# A nanobody against chloramphenicol phosphotransferase

The target, bacterial chloramphenicol phosphotransferase: MSGRLILVHGASSAGKSTLCRAAQRVLPAPFLYHSPDLYFRDALPPGWRDLRDGFFAAFHRTYRVFSEQGVDVISDYIIESPEAFAELTSELEGIDVFWVGLHTPLEMLEQRERARGDRPVGDARRDLETVHTFRAYDLDLDGTPPPDVNAHLLAESWQRRTGAQT

The starting nanobody: QVQLQESGGGLVQAGGSLRLSCAASGSISSFTSVDWDRQAPGKQRELVATIFNYVSTRYADSVKGRFTISRDNAKNTVYLQMNSLKPEDTAVYYCNAYERFTDTGFELYWGQGTQVTVSS

This is the structural model for those sequences.
């Protein structure tokens, strides 16, 4: 049995990881949260920048590895370019992927960036120029409702999709 | 571990010009943005100019039309061309870079600063 992938996509500060975590609690099966962000706090060495291309190439292949072992994954990711989109989608070939777009209004994104204060403001504005242009989503969510509300909408839509394919 | 080194500061008379350089010890092609900031004695640090990887430049109102930020990826260097200098431009100028890898994964790089002094 191949593992399935839920991929949550949206601009910086959209609430993607919060939604993934909330969805884990209400999905009808265990989904492993898997994201490049898991590595940056605790795992990457000084000088990792020279390993960047190898890290992301390896990371993208992990989706196939989990799927082949029957592990269901929920992941958030920012696709920044057509080239990154093409590379990622080639690694997802043959995987049952449920694409979720999280659409948070720019004003809310910029408020979150300012509140963090740990880096320059502007990532979300730049992301909105591109991130929602690469493909249609299987589910489009408004990022304004609380994460628990969106998690239930996600889980409900996932179950309808799986049932419809039966 | 990219390191940033500013150079090109010095003493110049009002109306003169200087070009600051920010040399990186590694590739700058993936920097999301590079800023020049300045800090005059007894004042808060202020943003002077920003250059983005694929987008335009931005300038503080006090320097528009006089300062130009540019980058040379082949030389791993960012420049600040400062024309029509005024005594009010006297400050330590800092080069800073931001590089985003993921939604929460990023690096900040800091220069040590170079002194610019504009005499009357």
């Amino acid at each position: 049995m191949s593992g399935r992938l839920i991929l949550v996509h949206g601009a910086s500060s959209a609430g993607k990881s919060t939604l993934c975590r909330a969805a884990q609690r209400v999905l009808p099966a265990p989904f492993l949260y898997h994201s490049p962000d898991l590595y940056f706090r605790d795992a990457l060495p000084p000088g990792w920048r020279d390993l960047r291309d190898g890290f992301f190439a390896a990371f993208h292949r992990t989706y196939r590895v989990f799927s082949e072992q029957g592990v269901d994954v929920i992941s958030d990711y920012i696709i920044e370019s057509p080239e990154a989109f093409a590379e990622l989608t080639s690694e997802l070939e043959g995987i049952d992927v449920f694409w979720v777009g999280l659409h948070t209004p720019l004003e809310m994104l910029e408020q979150r960036e300012r509140a963090r204060g740990d880096r320059p403001v502007g990532d979300a504005r730049r992301d909105l120029e591109t991130v929602h242009t690469f493909r249609a989503y299987d589910l489009d969510l408004d990022g304004t409702p609380p994460p628990d509300v969106n998690a239930h909408l996600l889980a409900e839509s996932w179950q309808r999709r799986t049932g419809a394919q039966t | 571990q990219v390191q940033l080194q500013e150079s090109g500061g010095g003493l110049v008379q009002a109306g003169g010009s200087l070009r600051l350089s920010c040399a990186a010890s590694g590739s700058i092609s993936s920097f999301t943005s590079v800023d020049w900031d300045r800090q005059a004695p007894g004042k808060q640090r202020e943003l002077v100019a920003t250059i983005f990887n694929y987008v335009s430049t931005r300038y503080a109102d006090s320097v528009k039309g006089r300062f130009t930020i540019s980058r040379d990826n082949a030389k791993n260097t960012v420049y600040l061309q400062m024309n029509s200098l005024k005594p009010e431009d006297t400050a330590v100028y800092y080069c800073n870079a931001y590089e985003r890898f993921t939604d929460t994964g990023f690096e900040l790089y800091w220069g040590q600063g170079t002194q610019v002094t504009v005499s009357s």

Residues are numbered sequentially along each chain, not by an antibody scheme. All structures and binding outcomes here are computed predictions, not measurements.

The site combines a hydrophobic patch (Pro36, Phe40, Trp48, Phe56), a polar pocket (Ser12, Lys16, Asp37) and a charged rim that includes Arg49, Arg52, Glu80, Arg119, Asp123, Arg126 and Asp127. The nanobody reaches into it with CDR3, while CDR1 lies by target Arg49 and CDR2 by target Arg126. Each mutant is made from, and compared with, the best design so far, called the incumbent.

## Thr102Met

Thr102Met, in CDR3, leaves predicted binding essentially unchanged. Threonine rests against target Pro36, Phe40 and Phe56 and hydrogen-bonds to Asp37. Methionine gives up that bond but extends the packing to target Tyr77 and Ile78, so loss and gain may cancel. The starting design remains the incumbent.

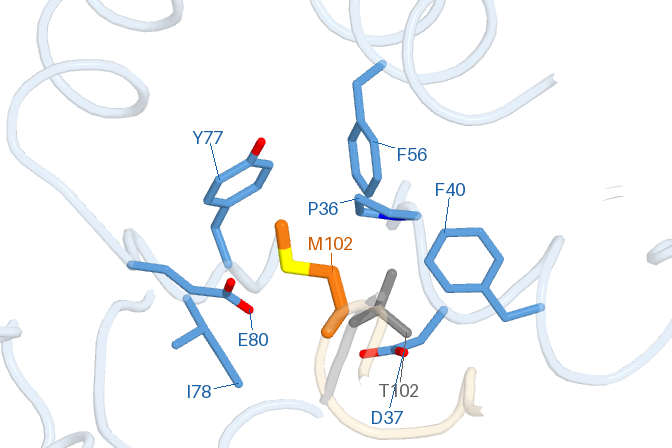
Thr102Met beside target Pro36, Asp37, Phe40, Phe56, Tyr77 and Ile78, with the old side chain gray, the new one orange and the target blue. In every panel, a dashed line is a polar contact in that particular model; the text goes by what most predictions agree on, which may be fewer bonds.

## Ser27Asp and Phe31Tyr

The CDR1 pair Ser27Asp and Phe31Tyr is predicted to diminish binding. The backbone hydrogen bond from Ser27 to target Arg49 disappears, and aspartate forms no salt bridge in its place. Residue 31 only grazes that arginine, before and after. Binder Arg100 also ends up near the like-charged target Arg126. Either change could contribute, and the pair is discarded.

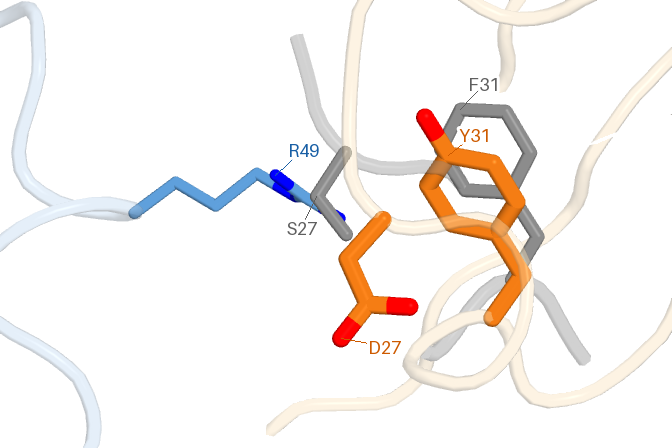
Ser27Asp and Phe31Tyr near target Arg49.

## Ser30Pro and Phe106Val

Ser30Pro in CDR1 with Phe106Val in CDR3 is predicted to be severely damaging. In the incumbent, Ser30 hydrogen-bonds to target Arg49, and Phe106 lies against target Asp118 and Arg119. Proline lacks the hydroxyl and valine the broad ring, but the mutant cannot be placed reliably on the target, so blame cannot be divided. Neither is kept.

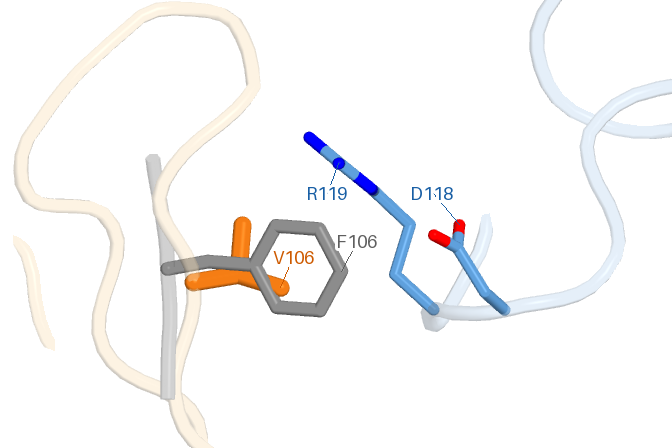
Phe106Val with target Asp118 and Arg119.

## Phe52Pro and Thr102Met

With Phe52Pro in CDR2 and Thr102Met in CDR3, predicted binding is improved. Met102 again trades the bond to target Asp37 for contact with Tyr77 and Ile78, while Pro52 touches target Arg126 as phenylalanine did. Binder Phe31, Thr32 and Tyr54 gain contacts with target Arg49, Arg126 and Ser81, respectively.

Since methionine alone was neutral, the gain probably comes from proline or from the combination. A smaller, rigid residue may let neighboring loops settle closer. This mutant becomes the incumbent.

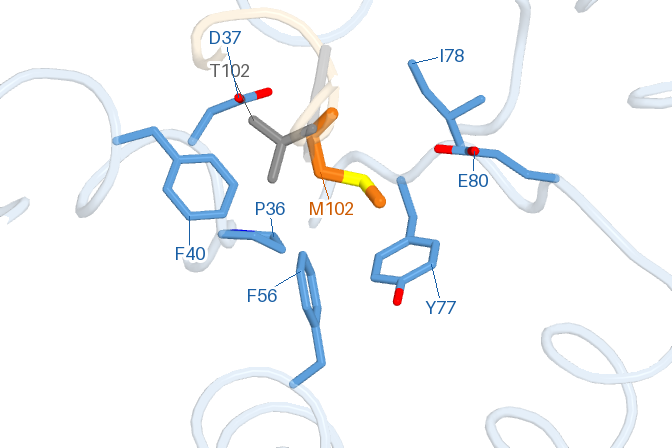
Thr102Met among target Pro36, Phe40, Phe56, Tyr77 and Ile78.

## Ser27Glu and Asp103Glu

Ser27Glu in CDR1 and Asp103Glu in CDR3 together are predicted to boost binding. Glu27 loses serine's backbone bond to target Arg49 and makes little contact. Glu103 preserves aspartate's hydrogen bonds to target Ser12 and Ser13 and its salt bridge to Lys16, and adds a salt bridge to Arg116. The close approach to the negative target residues Asp37 and Asp76 also disappears.

An extra methylene seems to place the charge better, although the two replacements are not tested separately. Both enter the incumbent.

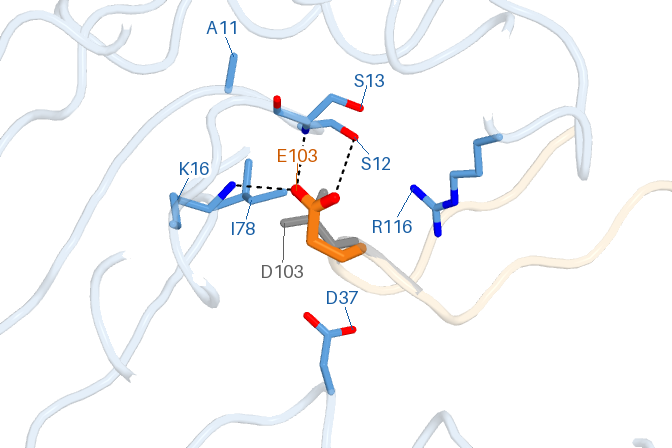
Asp103Glu with target Ser12, Ser13, Lys16, Asp37 and Arg116.

## Glu99Asp and Arg100Tyr

Predicted binding is greatly reduced by the CDR3 replacements Glu99Asp and Arg100Tyr, and no dependable pose emerges. In the incumbent, Glu99 forms salt bridges with target Arg49 and Arg52, and Arg100 with target Glu80, Asp123 and Asp127. Shortening one side chain and neutralizing the other plausibly disrupts this charge matching. The incumbent stands.

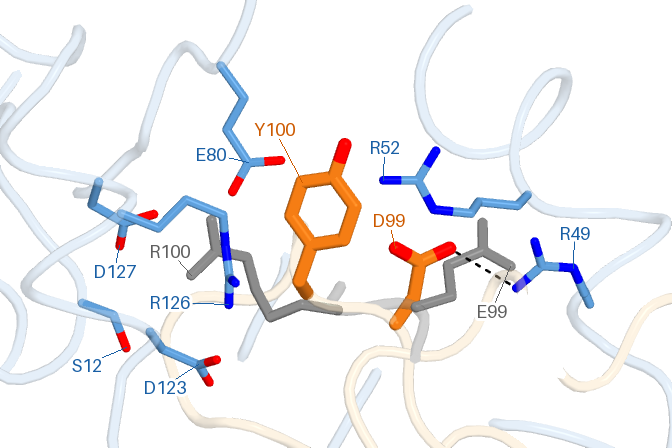
Glu99Asp and Arg100Tyr with target Arg49, Arg52, Glu80, Asp123 and Asp127.

## Arg58Asp and Glu103Gln

Arg58Asp in CDR2 with Glu103Gln in CDR3 is predicted to diminish binding sharply. Arg58 lies against target Arg125 despite their like charges, whereas aspartate makes no stable contact. Gln103 hydrogen-bonds to target Lys16, Asp37 and Asp76, but loses glutamate's salt bridges and its bonds to Ser12 and Ser13. This suggests that the pocket prefers an anion, though lost packing at 58 may also matter. Both are dropped.

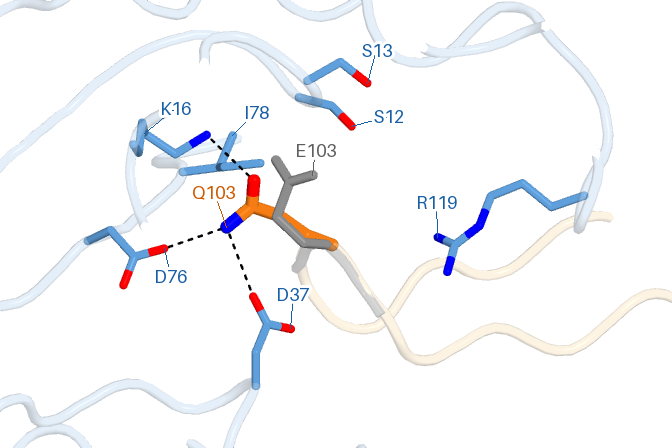
Glu103Gln with target Ser12, Ser13, Lys16, Asp37 and Asp76.

## Gly105Lys

Gly105Lys, in CDR3, is predicted to be tolerated. Glycine makes only glancing contact, while lysine lies against target Phe40 and Leu44, presumably using its hydrocarbon stem. Elsewhere, binder Thr104 loses a backbone bond to target Arg119 and binder Met102 gains one. With no net benefit, the incumbent keeps glycine.

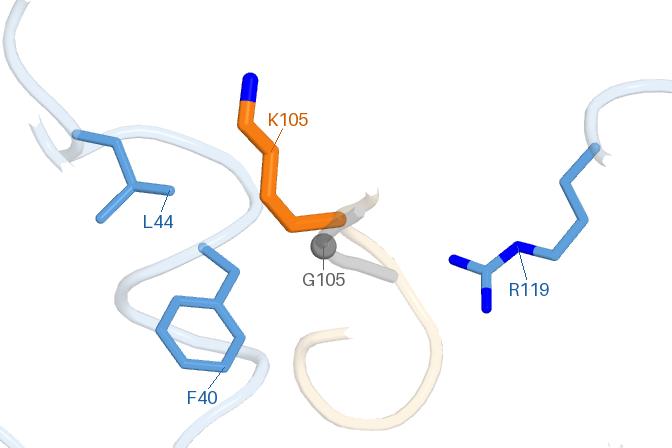
Gly105Lys near target Phe40, Leu44 and Arg119.

## Tyr109Trp

Predicted binding is about the same after Tyr109Trp, at the end of CDR3. Tyrosine only brushes target Arg49, and the larger indole packs against it. Aromatic rings suit arginine, but this peripheral contact apparently adds little, and it is not carried forward.

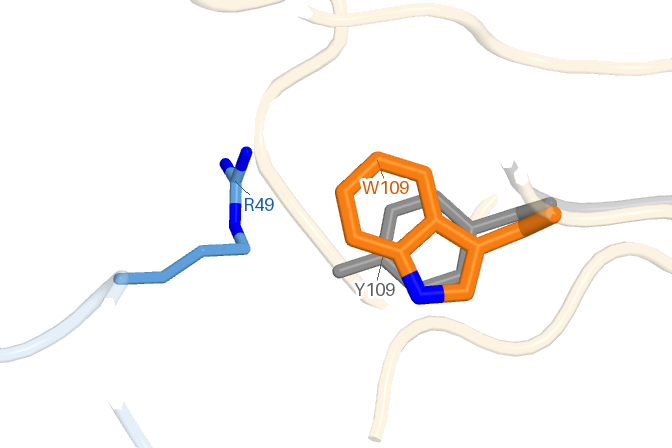
Tyr109Trp beside target Arg49.

## Gly105Pro

Gly105Pro is predicted to be highly damaging. Proline reaches target Leu44, but binder Glu103 and Thr104 lose backbone hydrogen bonds to target Asp37. Because lysine fits here, simply having a side chain is unlikely to be the problem. Proline's constrained backbone and missing amide hydrogen probably distort the CDR3 tip. Glycine stays.

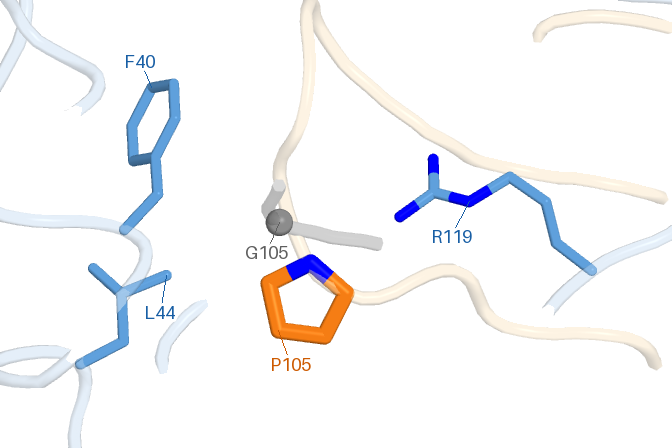
Gly105Pro near target Phe40, Leu44 and Arg119.

## Val55Gln

The CDR2 replacement Val55Gln is predicted to be advantageous. Valine touches target Arg126 and Glu129. Glutamine retains those contacts and reaches Thr130, where it both packs and forms a hydrogen bond. A longer, neutral, polar side chain appears well suited to this helix surface. As a lone replacement, Gln55 can take the credit, and it joins the incumbent.

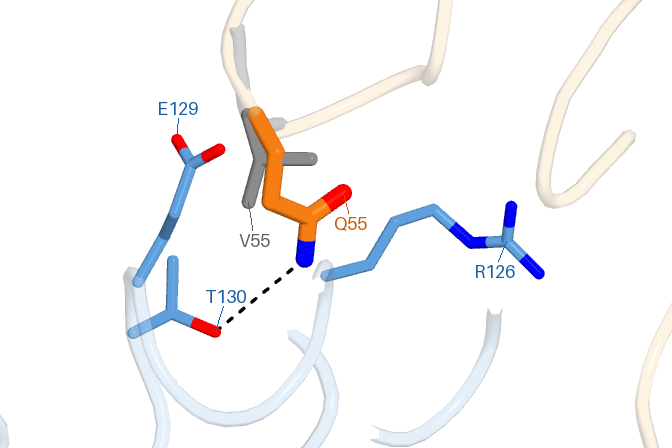
Val55Gln against target Arg126, Glu129 and Thr130.

## Phe106Asp

Phe106Asp causes a steep fall in predicted binding, leaving the nanobody without a trustworthy pose. The ring that covered target Asp118 and Arg119 gives way to a small carboxylate, which offers little packing surface and might be repelled by Asp118. This isolates position 106 as sensitive, and phenylalanine is retained.

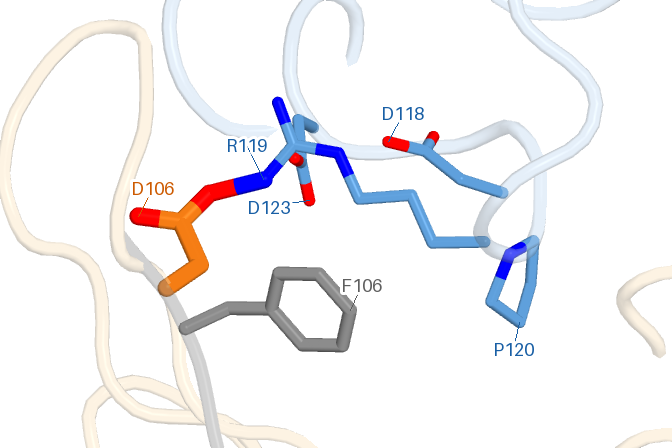
Phe106Asp with target Asp118, Arg119, Pro120 and Asp123.

## Glu107Val

Glu107Val, in CDR3, leaves predicted binding much as it was. Glutamate skims target Trp48 and valine skims target Arg49. Neither engages the surface, which probably explains why the charge is dispensable. The incumbent is unchanged.

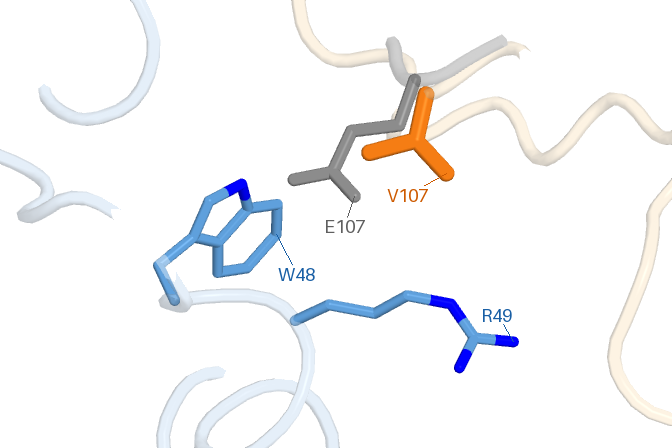
Glu107Val near target Trp48 and Arg49.

## Gln55Gly and Phe106Lys

Combining Gln55Gly and Phe106Lys is predicted to weaken binding greatly. Glycine surrenders the bond to target Thr130 and nearly all packing on that helix. Lysine hydrogen-bonds to the backbone of target Asp118 but does not reproduce the ring's packing there or on Arg119. Both losses could matter, and the mutant is set aside.

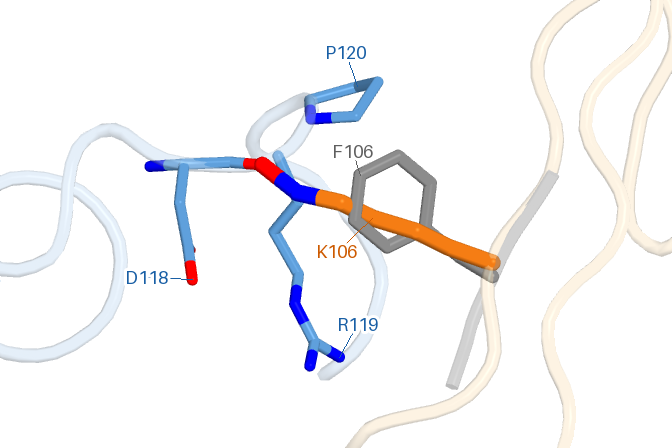
Phe106Lys with target Asp118, Arg119 and Pro120.

## Tyr98Phe and Glu103Leu

For the CDR3 pair Tyr98Phe and Glu103Leu, predicted binding is drastically reduced and the pose is uncertain. In the incumbent, Tyr98 rests on target Pro120, Asp123 and Arg126 and hydrogen-bonds to Asp123. Phenylalanine lacks its hydroxyl, and leucine cannot supply the charge that Glu103 offers target Lys16 and Arg116. A hydrocarbon in that polar pocket is probably costly, though its effect is not isolated. Neither is adopted.

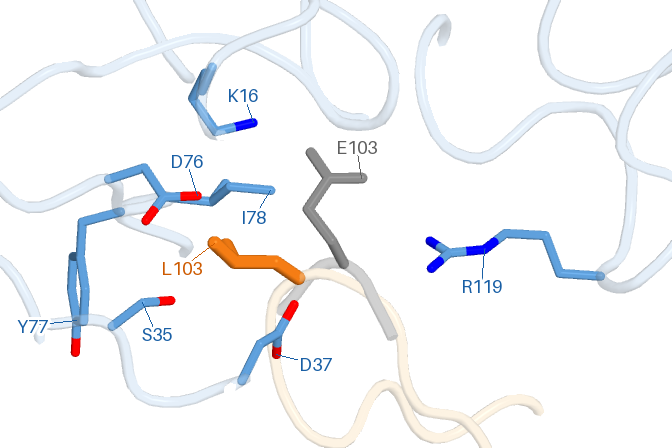
Glu103Leu with target Lys16, Asp37, Asp76, Ile78 and Arg119.

## Gln55Glu and Met102Val

Gln55Glu with Met102Val is predicted to be strongly damaging. Glu55 loses target Thr130 and brings negative charge next to target Glu129. Val102 stays on the hydrophobic patch but falls short of target Tyr77 and Ile78, and binder Glu103 loses its salt bridge to target Arg116.

The similarly sized threonine matched methionine earlier, so shortness alone is a poor explanation. Repulsion at 55 may contribute, as may valine's lack of threonine's hydroxyl. The incumbent remains.

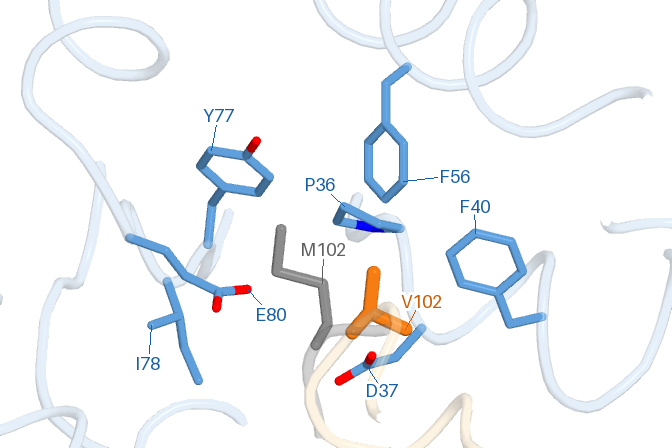
Met102Val among target Pro36, Asp37, Phe40, Phe56, Tyr77 and Ile78.

## Gln55Phe and Glu103Asp

Gln55Phe and Glu103Asp together reduce predicted binding by a wide margin. Phenylalanine covers the same target residues as glutamine but cannot hydrogen-bond to Thr130, and binder Ser56 loses a backbone bond to target Glu129. Asp103 keeps the salt bridge to target Lys16, loses the one to Arg116 and sits near the like-charged Asp37. This fits the earlier inference that length matters at 103, but either replacement could be responsible. Both are discarded.

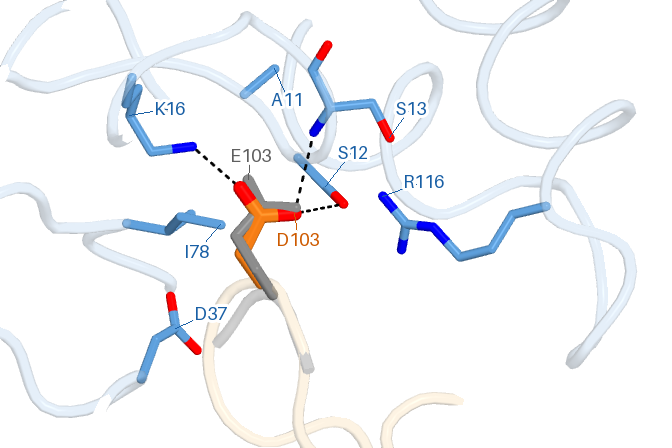
Glu103Asp with target Ser12, Ser13, Lys16, Asp37 and Arg116.

## The resulting design

The best design is the incumbent established by Val55Gln, which also carries Ser27Glu, Phe52Pro, Thr102Met and Asp103Glu. Its predicted binding is far better than that of the starting nanobody, and its interface is modelled with confidence.

Its sequence: QVQLQESGGGLVQAGGSLRLSCAASGEISSFTSVDWDRQAPGKQRELVATIPNYQSTRYADSVKGRFTISRDNAKNTVYLQMNSLKPEDTAVYYCNAYERFMETGFELYWGQGTQVTVSS

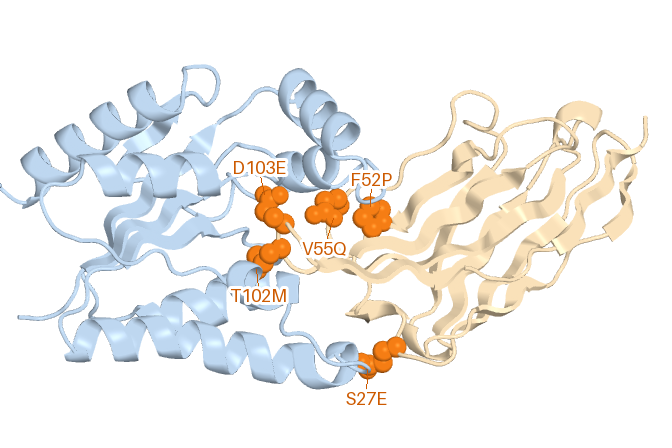
The final complex, with the target pale blue, the binder pale orange and side chains that differ from the start shown as orange spheres.

## What this target wants from a binder

The predictions favor an interface carried by CDR3. Binder position 103 appears to want an acid long enough to reach both target Lys16 and Arg116, while Glu99 and Arg100 match the opposite charges on the rim. Binder Phe101 and Met102 cover the hydrophobic patch around target Phe40, although threonine also serves at 102 in the starting design. Binder Tyr98 and Thr104 supply hydrogen bonds to target Asp123 and Asp37, and position 106 appears to need a broad hydrophobic ring against target Asp118 and Arg119.

In CDR2, the predictions favor a neutral hydrogen-bonding side chain at 55 that reaches target Thr130, and proline at 52, at least alongside Met102. The replacements tried at binder positions 107 and 109 make little difference.

The clearest things to avoid are proline at 105 and aspartate at 106. On the less certain evidence of paired replacements, the predictions also argue against removing the charge at 103, disturbing the Glu99 and Arg100 pair, or placing an acid at 55 beside target Glu129.